# Shaping a nanobody against a bacterial DUF4440 protein

The starting design is a 126-residue nanobody with no reliably predicted position on its target, a bacterial DUF4440 domain-containing protein. All structures and binding outcomes here come from computation, and none has been measured.

Target sequence: MEQTIIDLSKNKWDWMRERRLEELSNLFHEKAVFVHMGATFSKNEELDVLKSGSILYKNADIQETSVQIIGSTAILLNKIRLVAVVGGNEVTNPFVVTEVYVLQEDQWKLGSMSFTKLLVP

Starting nanobody: DVQLVESGGGLVQAGGSLRVSCAASGRTSSIFAMGWFRQAPGKEREFVAAIVYIFGSIYYADSVKGRFTISRDSAKNTVYLQMNSLKPEDTAVYYCAAIKIGSGGNAGEEKYYNYWGQGTQVTVSS

Numbering runs sequentially along each chain, not by an antibody scheme. Residues belong to the nanobody unless marked as the target's.

## CDR3 glycines and the flank of CDR2

With leucine in place of Gly104, in CDR3, predicted binding strength seems lower than for the starting design. Neither version settles into a dependable pose, so contacts cannot explain the loss. Glycine stays.

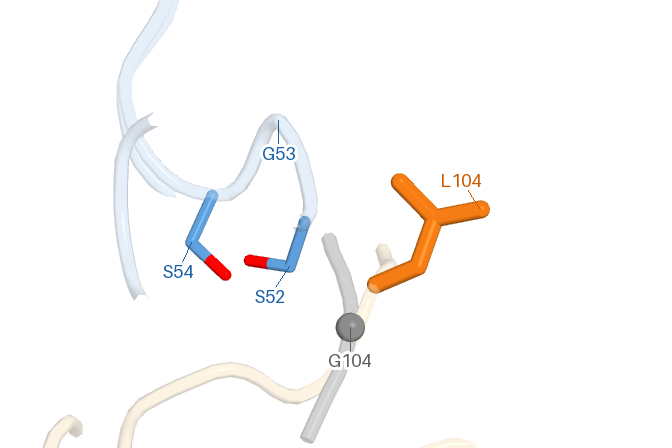
Leucine in place of Gly104 near target Ser52, Gly53 and Ser54, with the old side chain gray, the new one orange and target residues blue. The close-ups each come from a single predicted structure, whose polar contacts are dashed; the description keeps to bonds found in a majority of the models.

Judged against the starting design, threonine in place of Ser57, in CDR2, confers improved predicted binding. A credible pose emerges, with Thr57 brushing target Val86 and Val91. Its extra methyl group may suit these nonpolar neighbors, although such light contact is a thin explanation. This becomes the best design so far.

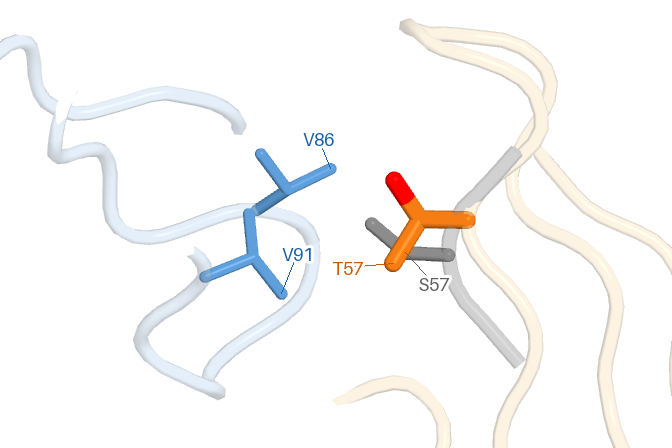
Threonine in place of Ser57, with target Val86 and Val91.

The predicted consequence of aspartate in place of Gly105, in CDR3, is weakened binding. The glycine grazes target Gly87 and Gly88, whereas with aspartate the pose becomes uncertain. A charge may be poorly accommodated so near the target's backbone, and the change is dropped.

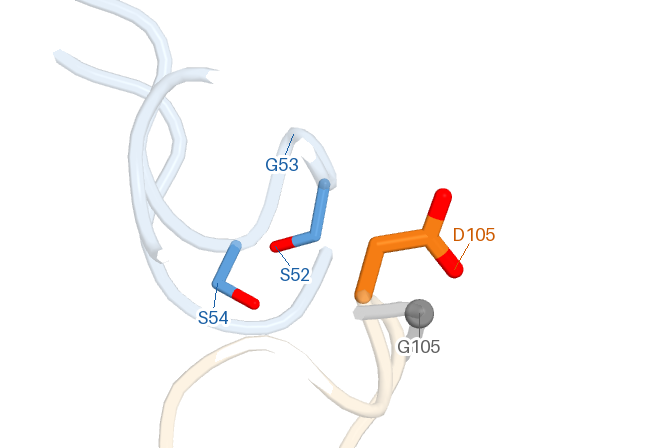
Aspartate in place of Gly105, with target Ser52, Gly53 and Ser54.

## The middle of CDR2 and the target's loops

With threonine in place of Phe55, in CDR2, computed affinity goes down sharply. Phe55 makes a backbone hydrogen bond with target His36 and nestles among target His36, Ile55, Leu82, Val86, Phe95 and Phe115. Threonine leaves no trustworthy pose, probably because it is too small to fill this largely hydrophobic pocket. Phenylalanine stays.

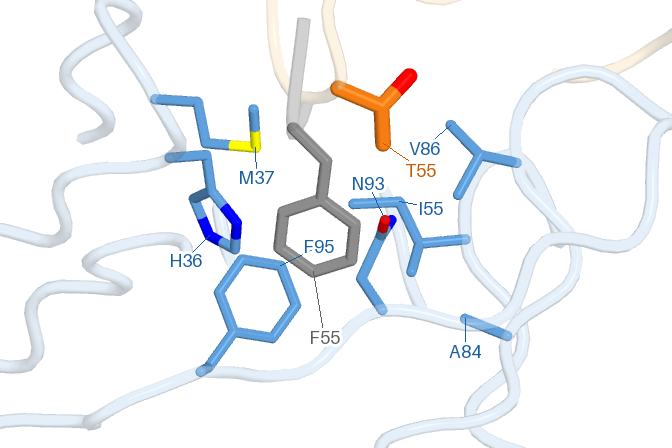
Threonine in place of Phe55, with target residues including His36, Ile55, Val86 and Phe95.

Versus the best design so far, one with proline in place of Gly105 is predicted to bind better. Where glycine only skims the target, proline rests on target Gly53 and forms a backbone hydrogen bond with target Gly88. Thr57 settles against target Val86, while Asn106 loses its packing on target Gly88. The proline ring may hold CDR3 in a shape that reaches both target loops. It is carried forward.

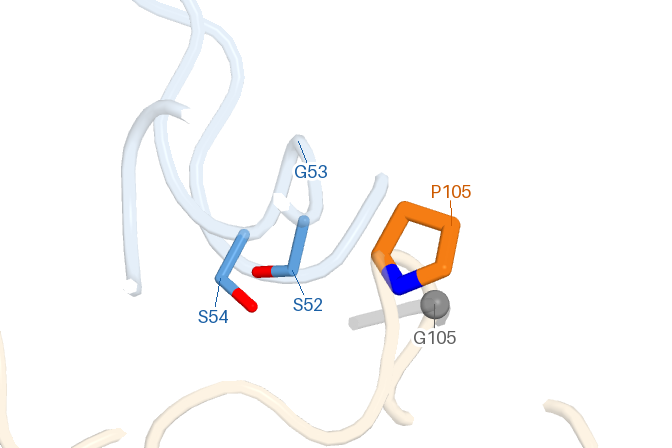
Proline in place of Gly105, with target Ser52, Gly53 and Ser54.

With valine in place of Thr57, modelled binding strength seems lower than for the best design so far. Valine swaps the hydroxyl for a methyl, keeps the contact with target Val86 and adds one with target Val91. The extra packing does not account for the decline. Threonine remains.

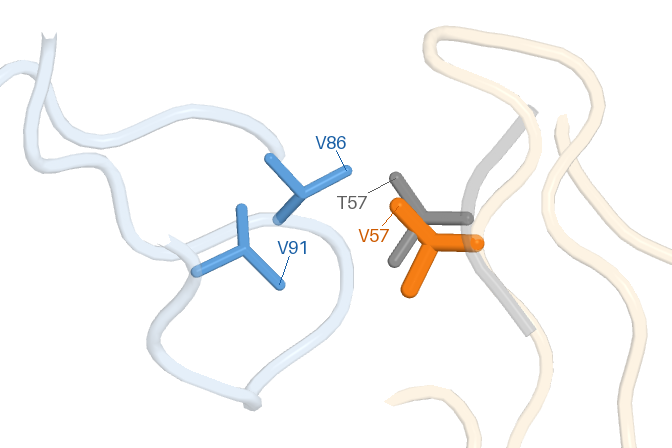
Valine in place of Thr57, with target Val86 and Val91.

## CDR2 and its neighboring loops

Judged against the best design so far, valine in place of Ile54, in CDR2, confers improved predicted binding. Both side chains lie against target His36, Phe41, Ile55 and Val86. The difference appears in CDR1, where Phe32 gains packing on target Phe41 and Ile55. Removing one carbon may give that ring room to approach. Valine is kept.

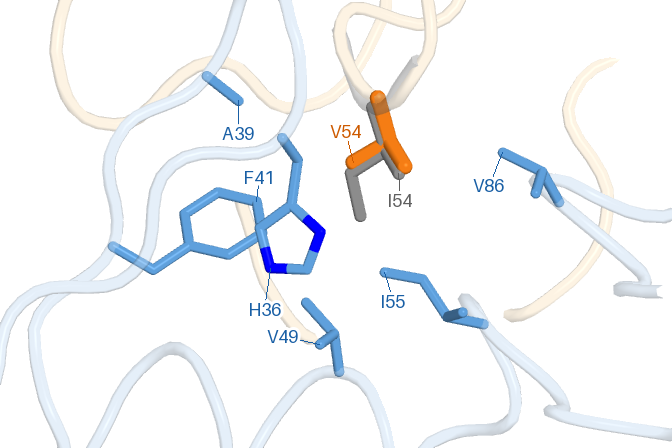
Valine in place of Ile54, with target residues including His36, Phe41, Ile55 and Val86.

The next design has isoleucine in place of Val54, serine in place of Gly56 and phenylalanine in place of Thr57. The predicted consequence is greatly weakened binding. Position 54 keeps its partners, Ser56 loses glycine's faint touch on target Met37, and Phe57 leans on target Val91 instead of Val86. Phe55 gains contact with target Met37, but Phe32 leaves target Phe41 and Val49, and Val52 leaves target Val86. Crowding is plausible, though no single change can be blamed. All three are discarded.

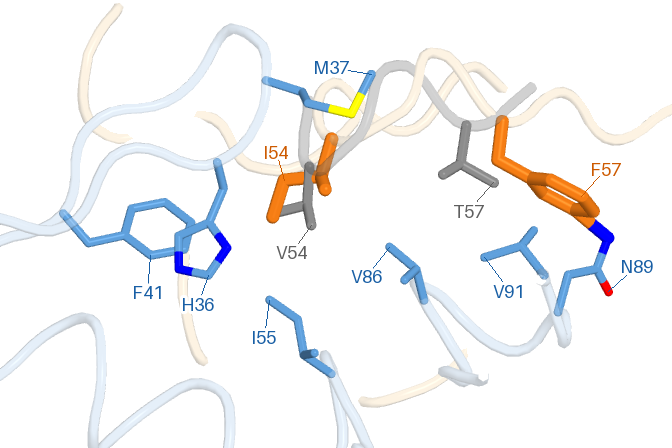
Isoleucine in place of Val54 and phenylalanine in place of Thr57, with target residues including His36, Phe41, Val86 and Val91.

With threonine in place of Tyr53 in CDR2, histidine in place of Gly102 in CDR3 and isoleucine in place of Pro105, expected affinity goes down steeply. Position 53 still skims the target from His36 to Ala39. His102 grazes target Ser52 and Ser54, where glycine grazes target Asp48, Val49 and Ser52. Ile105 retains the backbone bond with target Gly88 but loses proline's packing on target Gly53.

Phe32 also abandons target Phe41, Val49 and Ile55 for target Gly87, and Thr57 picks up target Asn89. The nanobody seems to have shifted, but the three effects cannot be separated. None of these changes is kept.

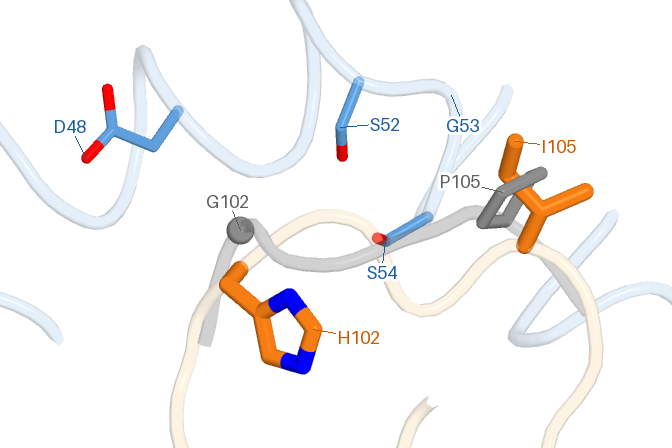
Isoleucine in place of Pro105 and histidine in place of Gly102, with target Asp48, Ser52, Gly53 and Ser54.

## The target's pocket and its rim

Versus the best design so far, one with glutamate in place of Phe55 is predicted to bind worse. Glutamate hydrogen bonds to target Asn93, lies against target Met37 and moves the backbone bond from target His36 to Met37. The ring's hydrophobic contacts disappear, as does a bond from framework Arg72 to the backbone of target Gly38. Phe32 again parts from target Phe41. A polar contact seems a poor trade for a filled pocket, and phenylalanine stays.

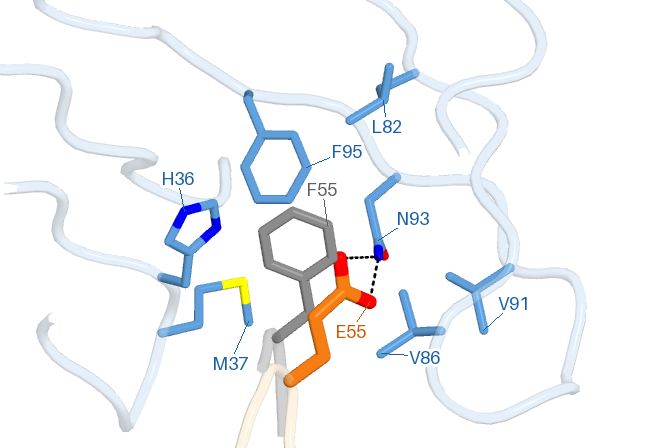
Glutamate in place of Phe55, with target residues including His36, Met37, Asn93 and Phe95.

With isoleucine in place of Gly56, computed binding strength seems higher than for the best design so far. Glycine scarcely reaches target Met37, whereas isoleucine packs against it. Phe55 also gains contact with that methionine and Tyr53 forms a backbone hydrogen bond with target Gly38, although Phe32 loses target Ile55. A nonpolar side chain may help seat CDR2 along this loop. The change is carried forward.

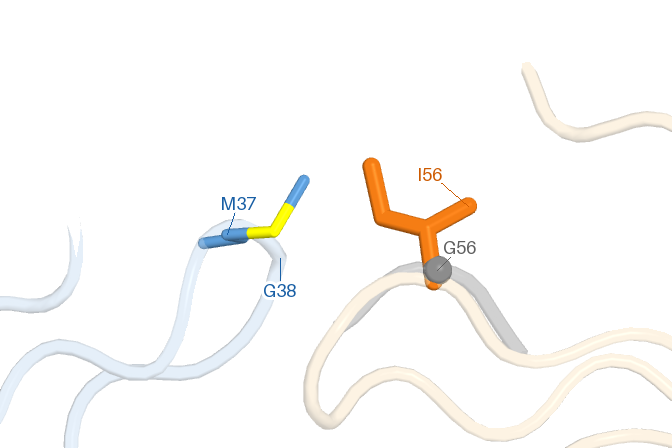
Isoleucine in place of Gly56, with target Met37 and Gly38.

Judged against the best design so far, threonine in place of Ile58, in CDR2, confers essentially no change in predicted binding. Either residue makes only glancing contact with target Asn89, which may be why polarity matters little here. Isoleucine remains.

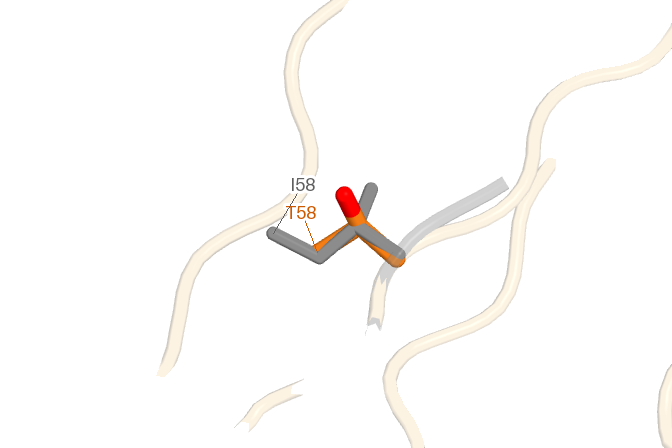
Threonine in place of Ile58, with no target residue near enough to be drawn.

Another design has tryptophan in place of Phe55, phenylalanine in place of Tyr59 in CDR2 and aspartate in place of Asn114 in CDR3. The predicted consequence is strengthened binding. Trp55 keeps all of phenylalanine's contacts, adds another hydrogen bond to target His36 and reaches target Tyr57 and Ala84. Phe59 still rests on target Asn89 but, lacking a hydroxyl, loses the bond to the backbone of target Gly87. Position 114 has no lasting target contact either way. A fuller pocket is a reasonable explanation, but tryptophan is not tested alone. All three changes are kept.

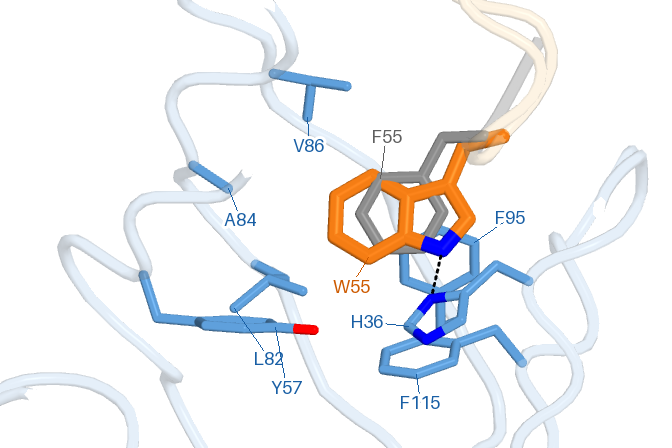
Tryptophan in place of Phe55, with target residues including His36, Tyr57, Ala84, Phe95 and Phe115.

With isoleucine in place of Trp55, glutamate in place of Ile101 in CDR3 and alanine in place of Gly102, modelled affinity goes down drastically. Beforehand, Trp55 fills the pocket, Ile101 lies against target Phe41 and Glu45, and Gly102 skims target Asp48, Val49 and Ser52. Afterward, no reliable pose remains. An underfilled pocket, repulsion from the acidic target residues and crowding at position 102 could each contribute. The set is discarded.

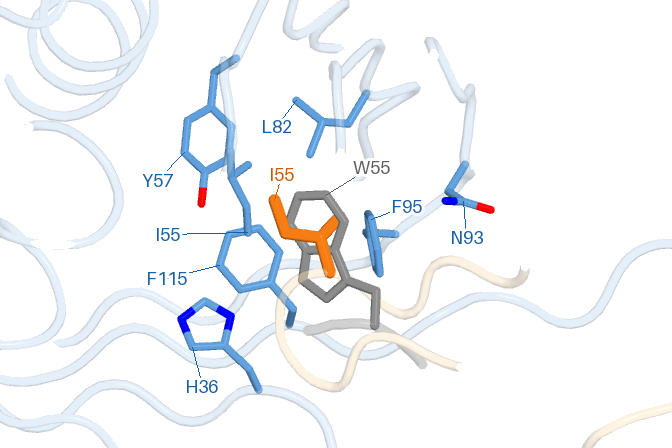
Isoleucine in place of Trp55, with target residues including His36, Tyr57, Leu82, Phe95 and Phe115.

Versus the best design so far, one with valine in place of Thr57 is now predicted to bind about equally well. Valine adds target Asn89 and Val91 to threonine's contact with target Val86, yet brings no gain. The same change was unfavorable earlier, so its effect appears to depend on the surrounding residues. Threonine stays.

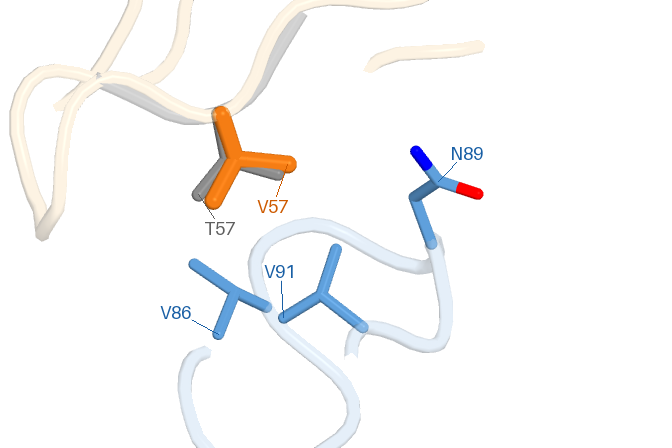
Valine in place of Thr57, with target Val86, Asn89 and Val91.

## The whole interface

The best design overall carries Val54, Trp55, Ile56, Thr57, Phe59, Pro105 and Asp114. It is predicted to bind far better than the starting design, with a confidently modelled interface.

Final nanobody: DVQLVESGGGLVQAGGSLRVSCAASGRTSSIFAMGWFRQAPGKEREFVAAIVYVWITIFYADSVKGRFTISRDSAKNTVYLQMNSLKPEDTAVYYCAAIKIGSGPNAGEEKYYDYWGQGTQVTVSS

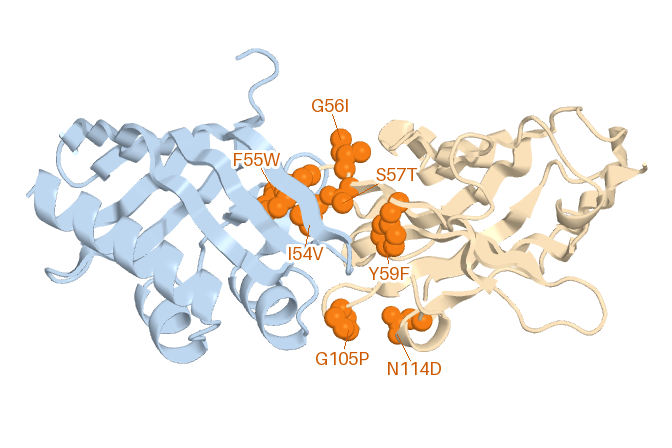
The final complex, with the target pale blue, the nanobody pale orange and side chains that differ from the start as orange spheres.

Above all, the predictions favor a large aromatic residue at position 55, filling the pocket formed by target His36, Tyr57, Leu82, Ala84, Val86, Phe95 and Phe115. Around it, they favor compact valine at 54, isoleucine at 56 and threonine at 57, where valine is at best equal. Phe32 and Ile101 supply hydrophobic cover for target Phe41, while Val52 and Phe59 rest on target Val86 and Asn89.

Hydrogen bonds to the target's backbone also support the modelled interface: Tyr53 and Arg72 with target Gly38, Pro105 with target Gly88, and Ala107 with target Gly87. In CDR3, the predictions favor proline at 105 and glycine at 104, whose backbone bonds to target Ser54.

They disfavor threonine or glutamate at 55, leucine at 104 and aspartate at 105. Less certainly, since these were tried only in combinations, they argue against a bulky ring at 57, a charge at 101 and any side chain at 102.